# Fitting a minibinder to the aromatic surface of an Lcl domain

The chemical problem at this site is that tryptophans and tyrosines sit among arginines and aspartates, mostly on strands and loops. A binder has to cover broad rings without stranding a charge or burying a polar group that has no partner. The target was an Lcl C-terminal domain-containing protein from Burkholderiales, and the binder was an 86-residue miniprotein. Every structure and outcome here was a computer model's prediction, not a lab measurement.

Target sequence: MDTAVKPTPTVSGTPYAGGFYAGRINIEGEQYAIIVAPKAAGEVEAAWHKDVAAANSLSFFDGLANTKAMAEAGSEQAQRMLSMSIYGLSDWYLPSRDELELCYRNLKPTNEQNYCWRGDNPSSVPPGYAYSRNEPAQTTDSAFITGGAEAFEPEWYWTSTQNAGDPSYAWMQSFDGGDQYGYHKSYEYRARAVRRVLIIE

Starting binder: MSLAERLEQHFVKRLPRKLSEEDQEIVREFFRQFLNTEFEDEEELERFVEEFFSENGLAHIAEFFFNYIMAALMQGSDLFEGEDER

Predicted starting complex, target first:
Amino acid sequence: MDTAVKPTPTVSGTPYAGGFYAGRINIEGEQYAIIVAPKAAGEVEAAWHKDVAAANSLSFFDGLANTKAMAEAGSEQAQRMLSMSIYGLSDWYLPSRDELELCYRNLKPTNEQNYCWRGDNPSSVPPGYAYSRNEPAQTTDSAFITGGAEAFEPEWYWTSTQNAGDPSYAWMQSFDGGDQYGYHKSYEYRARAVRRVLIIE
Amino acid sequence: MSLAERLEQHFVKRLPRKLSEEDQEIVREFFRQFLNTEFEDEEELERFVEEFFSENGLAHIAEFFFNYIMAALMQGSDLFEGEDER
Repeated sequence: MDTAVKPTPTVSGTPYAGGFYAGRINIEGEQYAIIVAPKAAGEVEAAWHKDVAAANSLSFFDGLANTKAMAEAGSEQAQRMLSMSIYGLSDWYLPSRDELELCYRNLKPTNEQNYCWRGDNPSSVPPGYAYSRNEPAQTTDSAFITGGAEAFEPEWYWTSTQNAGDPSYAWMQSFDGGDQYGYHKSYEYRARAVRRVLIIE
Repeated sequence: MSLAERLEQHFVKRLPRKLSEEDQEIVREFFRQFLNTEFEDEEELERFVEEFFSENGLAHIAEFFFNYIMAALMQGSDLFEGEDER
């Protein structure tokens, strides 16, 4: 049987597994490669949910489980992401707070200053770190720097993580300076689909 | 411009959406009180931030504010004495 599985990349932005490699995350003891969808097919602007009813989407690390919970609660964005077919793959989802922080850290589009507040990411491999003005630095991948074909916009992006203290709000990740903020679910903001690939060593 | 005004302007630029004029005044008042209060430890600061924003109908931004302030303090930023960056 031909099982020529390509090794997990070590450089963020590398084309891999139907998208672009963004790093590694630990989900309950298993390591996954996080794969960012191609921008043209995988980036949308939508509300998190038009209804403010609580969804069971509180995980900081498991965006797939969160997205399923959002869809079950009636989120059209989540239902659409779970039904996407990009390069014949259909396991795309809205990243969790930790998954999207990993994307910012490794695929930061601008060379602008970070805001040095809680860059902690206990789920990433290696774990996250507190930011400084210059760390994380802008990605070196030409497709992901501002203006590149795959770049995150230097704007706010939805995560699939609902705010635990107020179900009307969900967490967002800034790609302008790395900030995270809880905002009302009904507003339309960018979202970028990801998928994950189990890493077997 | 005053330190409180600089902190407010810096913070407001980070938000995904412009605050209403009323909410901007609440944030401005937060920074006035914050700069004029001595905190014994991190827990007292956290309680202050949470209580202030909760009482003003902005509970959803309290964690962001606390983390913003803590990041600046841990970086060694001169939030209280002036800007240290160009």

The starting design had no reliably modelled position on the target. Each trial was built on the best design so far and compared with it. All substitutions were in the binder.

## Helix 4 and the loops

Trial 1 was Glu63→Leu + Asn67→Ser + Ser77→Gly, and the variant's affinity was estimated to be lower than the starting design's. It removed a charge and shortened a polar side chain in helix 4, and loosened the loop that follows. Neither design docked convincingly, so no contact explained the drop.

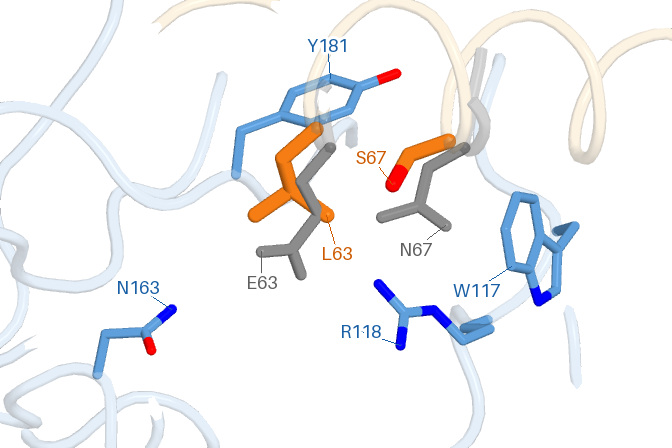
Asn67→Ser and Glu63→Leu near target Trp117, Arg118, Asn163 and Tyr181, with the old binder laid onto the new pose (old side chains gray, new ones orange, target residues blue). Throughout, dashed lines are the polar contacts of just the one model drawn; the text follows the consensus of the predictions, so the two can differ.

With Arg14→Tyr + Glu63→Met in trial 2, predicted affinity decreased. Two charged residues, one in a loop and one in helix 4, became more hydrophobic. The binding mode stayed uncertain, and neither substitution could be blamed individually.

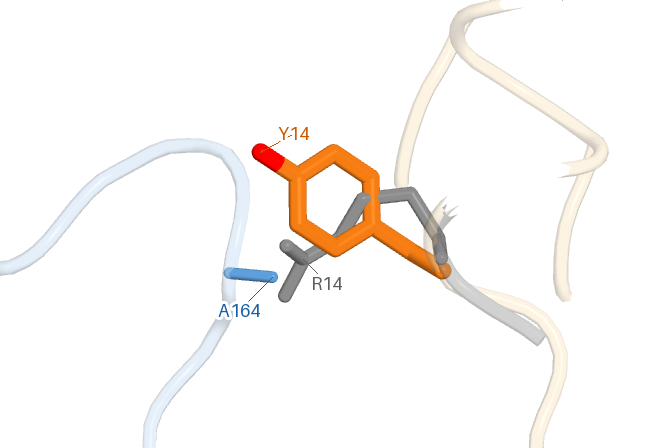
Arg14→Tyr near target Ala164, with the old binder laid onto the new pose.

What Arg14→Thr did in trial 3, basically, was reduce predicted binding. This isolated the exchange of a long, positive side chain for a short, neutral one. It suggested that arginine suited this loop better, though there was no trustworthy pose to show why.

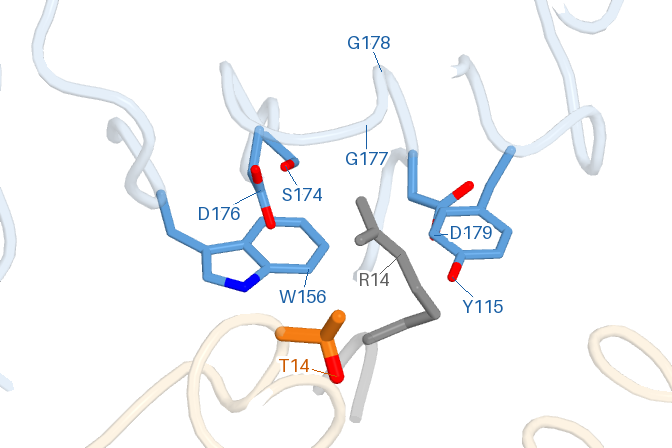
Arg14→Thr with target Tyr115, Trp156, Asp176 and Asp179.

One would expect the Tyr68→Phe + Glu85→Asp variant of trial 4 to bind about as tightly as the starting design. Dropping a hydroxyl in helix 4 and shortening an acid near the C-terminus left the docking unresolved. The starting design remained the best so far.

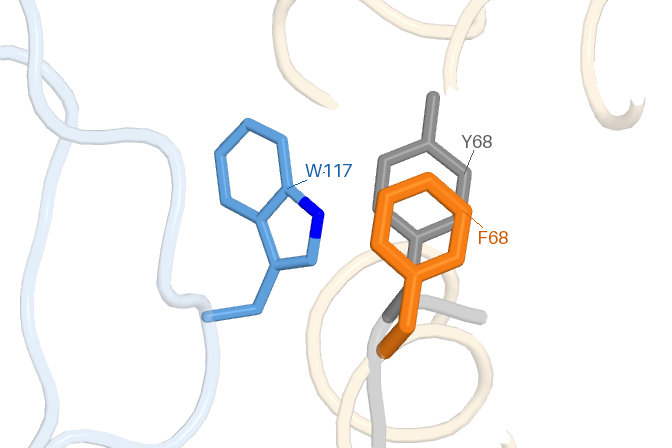
Tyr68→Phe with target Trp117.

In trial 5, introducing Ala71→Tyr raised the predicted affinity, and a defined pose appeared. From helix 4, the new ring lay against the target loop comprising Asn114, Tyr115, Cys116 and Trp117. The tyrosine also hydrogen-bonded to target Gln113 and the backbone of Asn114. A likely reading was that alanine's methyl group offered this loop too little surface, whereas a larger side chain could anchor the helix. This variant became the best design so far.

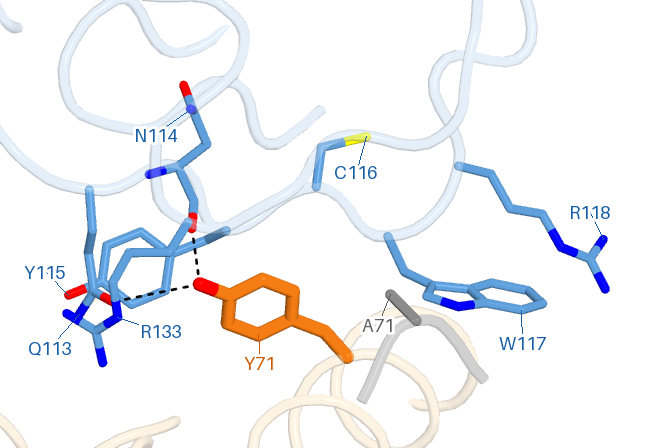
Ala71→Tyr beside the target stretch from Gln113 to Arg118, and Arg133.

## The face around target Tyr181 and the edge at Arg133

Trial 6, His60→Asp + Gln75→His + Leu79→Gly, gave a large predicted loss of affinity. Binder His60 had rested against target Tyr169, while binder Gln75 had only grazed Arg133, and Leu79 had brushed Gln113 and Arg133. The variant could no longer be placed reliably. Swapping a ring for a small acid beside Tyr169 was a plausible cause, but the three substitutions were not separated.

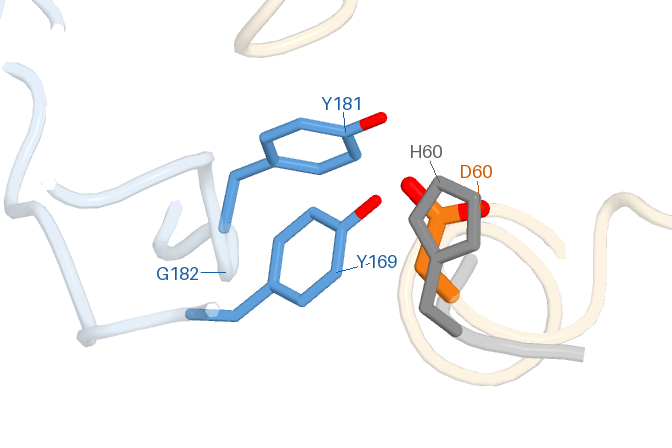
His60→Asp near target Tyr169, Tyr181 and Gly182, with the variant laid onto the earlier design's pose.

Trial 7 was Phe64→Trp + Arg86→Lys, whose affinity was estimated to be below that of the best design so far. Binder Phe64 had covered target Asp179, Gln180 and Tyr181 on a strand, whereas the terminal Arg86 had no consistent partner. The pose became uncertain. The bulkier indole may have crowded the strand, although the lysine's share was unknown.

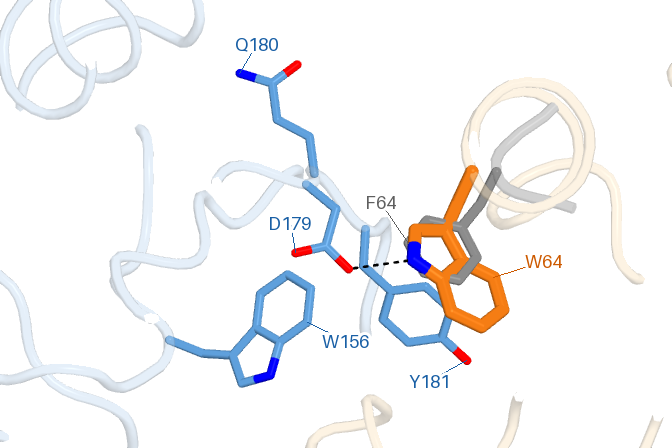
Phe64→Trp with target Trp156, Asp179, Gln180 and Tyr181.

Following Phe64→Asn alone in trial 8, predicted affinity also fell, and again no dependable pose remained. Asparagine is small and polar, a poor replacement for the nonpolar surface that had met target Tyr181. Together, these two trials suggested that position 64 needed a hydrophobic side chain of limited bulk.

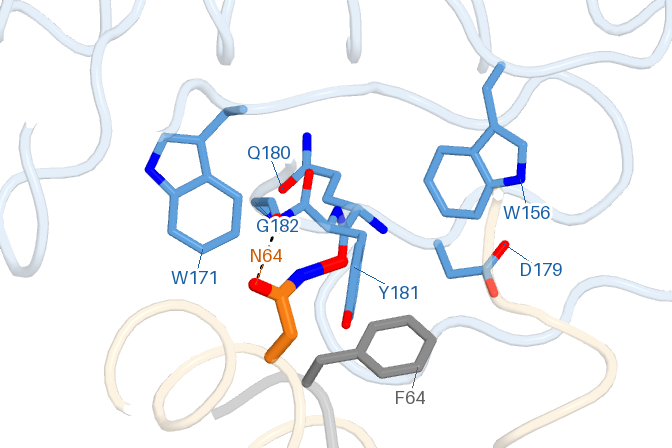
Phe64→Asn with target Trp156, Trp171 and Asp179 through Gly182.

In trial 9, Ser77→Glu weakened modelled binding. Binder Ser77, in the loop after helix 4, had made no lasting contact with the target, and the variant had no well-defined placement. The contacts did not explain this result.

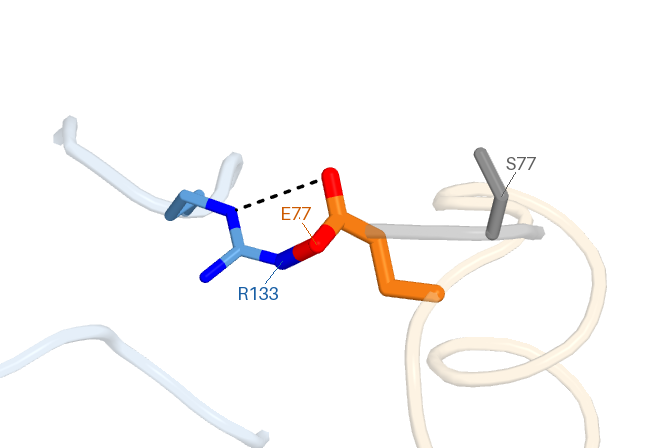
Ser77→Glu with target Arg133.

The Ile61→Val + Asp78→Glu variant of trial 10 would be expected to bind far more weakly than the best design so far. Binder Ile61 had leaned on target Tyr181, and the backbone of binder Asp78 had hydrogen-bonded to Arg133. Each side chain changed by just one carbon, yet the docking became unreliable. Valine may have fallen short of the ring, or glutamate may have shifted the loop.

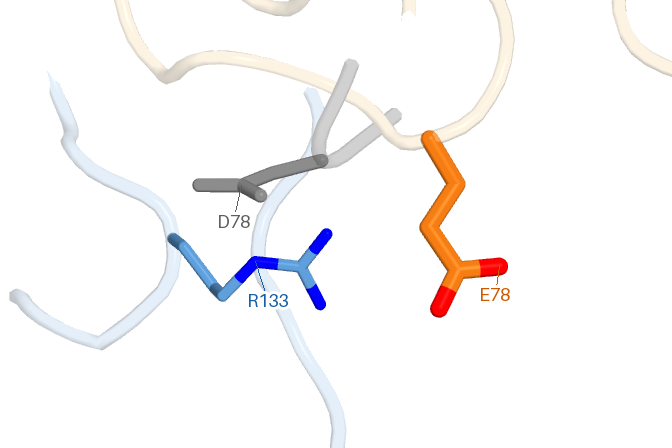
Asp78→Glu near target Arg133, with the variant laid onto the earlier design's pose.

## Side chains against target Trp117 and Tyr181

Introducing Met70→Leu in trial 11 lowered the predicted affinity. Binder Met70 had lain against target Trp117, and with leucine there the model lost confidence in the pose. Both residues are hydrophobic, so shape probably mattered: methionine's flexible, sulfur-containing chain can settle along an indole in ways that branched leucine cannot.

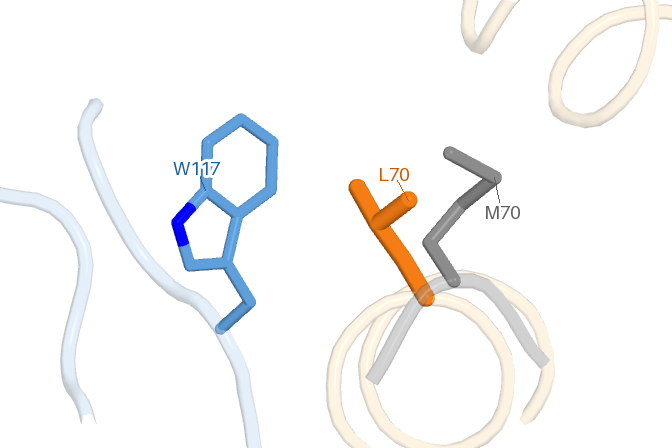
Met70→Leu with target Trp117.

For Leu15→Tyr in trial 12, the prediction was a large loss of affinity. Binder Leu15 had reached from its loop to target Tyr181, the same ring touched by binder Ile61 and Phe64. No credible pose survived, perhaps because a longer, rigid side chain with a hydroxyl could not fit into that cluster. None of trials 6 to 12 was kept, so the Ala71→Tyr variant was still the best design so far.

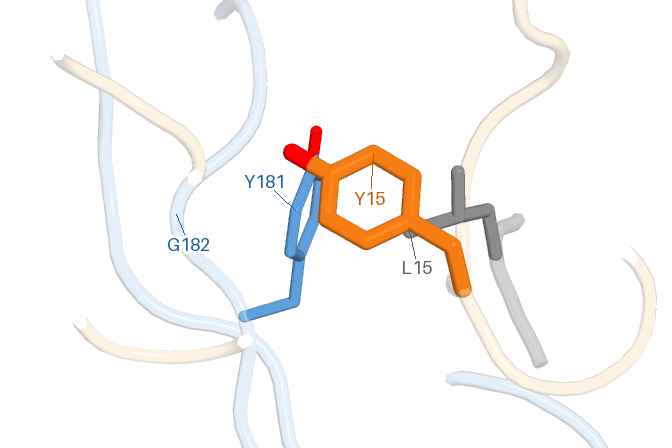
Leu15→Tyr near target Tyr181 and Gly182, with the variant laid onto the earlier design's pose.

## The far half of helix 4 and the loop around binder Pro16

Trial 13 was Tyr68→Arg + Met74→Glu, with an estimated affinity above that of the best design so far. Binder Tyr68 had lacked a steady partner. Arg68 formed a salt bridge with target Asp179, lay along Tyr115 and Cys116, and hydrogen-bonded to the Tyr115 backbone. Arginine suits such a spot because its long stem can pack while its charged tip reaches an acid. Glu74, meanwhile, only skimmed target Trp117, which Met74 had contacted more fully.

The rest of the interface shifted too. Binder Phe66 met Trp117 and Tyr71 reached Arg133, while binder Arg14 gave up its own salt bridge to Asp179 and Pro16 left Met172 and Tyr181. Arg68 looked like the source of the gain, but it was never tested alone. Both substitutions were carried forward.

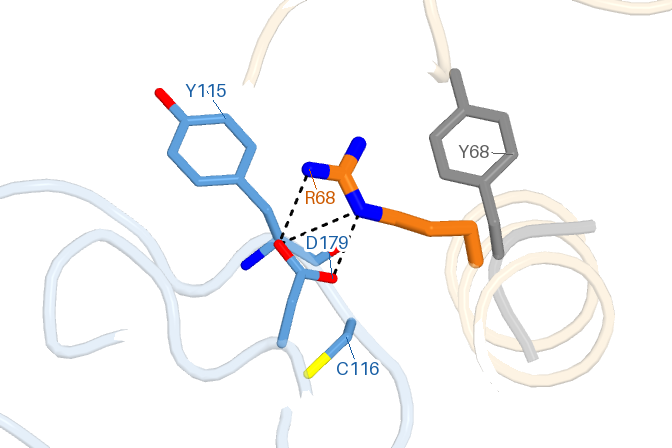
Tyr68→Arg with target Tyr115, Cys116 and Asp179.

With Lys18→Pro in trial 14, predicted affinity increased. Neither residue touched the target consistently, so the contacts offered no explanation. Proline restricts the backbone and might have steadied the loop carrying binder Leu15, Pro16 and Arg17. It was kept.

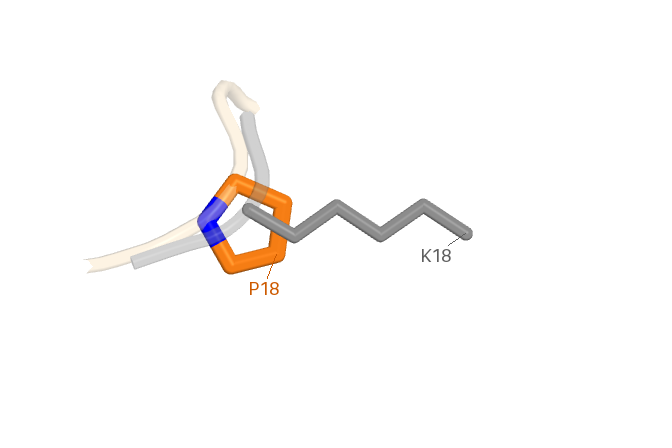
Lys18→Pro, with no target residue close enough to be drawn.

What Phe64→Met + Tyr71→Leu + Gln75→His did in trial 15 was boost predicted binding. Binder Met64 preserved phenylalanine's contacts with target Asp179 and Tyr181, consistent with a need for moderate hydrophobic bulk. Leu71 stayed against target Tyr115, Cys116, Trp117 and Ser132, but gave up tyrosine's hydrogen bonds and its contacts with Asn114 and Arg133. Where Gln75 had hardly reached target Ser132 and Arg133, His75 sat against both and hydrogen-bonded to the Arg133 backbone.

Elsewhere, binder Pro16 regained Tyr181 and made a backbone hydrogen bond to Tyr189, and binder Glu46 paired with Arg118. Binder Arg17 lost its hydrogen bond to Tyr189, Asn67 its packing against Trp117, and Arg68 its hydrogen bond to the Tyr115 backbone.

No single substitution could take the credit. Still, the result suggested that position 71 could manage with nonpolar coverage alone. It also showed that His75, part of the unfavorable trial 6, could work in another combination. All three substitutions were kept.

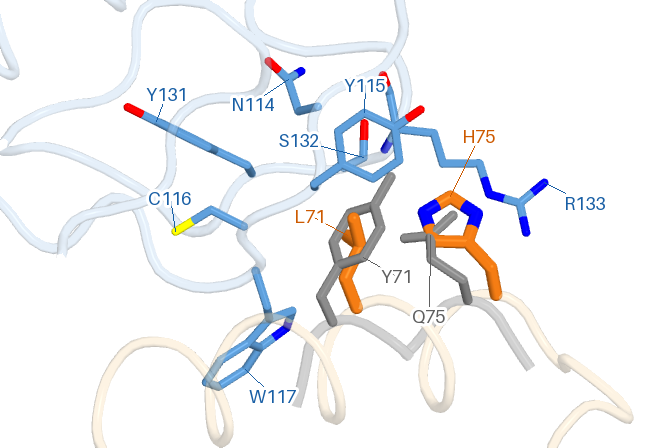
Tyr71→Leu and Gln75→His with target Asn114 through Trp117 and Tyr131 through Arg133.

## The whole interface

The trial 15 design was the best overall, with a confidently modelled interface and far stronger predicted binding than the start. It carried Lys18→Pro + Phe64→Met + Tyr68→Arg + Ala71→Leu + Met74→Glu + Gln75→His.

Final binder: MSLAERLEQHFVKRLPRPLSEEDQEIVREFFRQFLNTEFEDEEELERFVEEFFSENGLAHIAEMFFNRIMLALEHGSDLFEGEDER

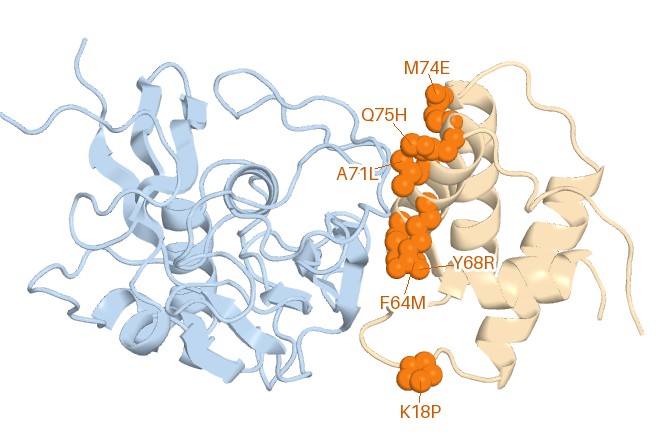
The final complex, with the target pale blue, the binder pale orange and the side chains that differ from the start as orange spheres.

## What this target wants from a binder

The predictions favored close coverage of two aromatic patches. Around target Tyr181, that meant binder Leu15, Pro16, Ile61 and a medium-sized hydrophobe at 64, with His60 against neighboring Tyr169 and Gly182. Around target Trp117, it meant binder Phe66, methionine at 70 and a substantial side chain at 71, either tyrosine or leucine.

Polar partners surrounded these patches in the final model. Binder Arg68 paired with target Asp179, Glu63 with Arg97, and Glu46 with Arg118. Binder Asn67 and His75 hydrogen-bonded to the target's loop backbone, and the backbones of binder Arg14 and Pro16 bonded to target Trp156 and Tyr189. These pairings were not tested one at a time. Proline at binder position 18 was favored without any steady contact.

The predictions argued against threonine at binder position 14, tyrosine at 15, asparagine at 64, leucine at 70 and glutamate at 77. Asp60, Val61, Trp64 and Glu78 were suspect, but only as parts of combinations. Against these rings, the models seemed to favor side chains of the proper shape over ones that were merely large or hydrophobic.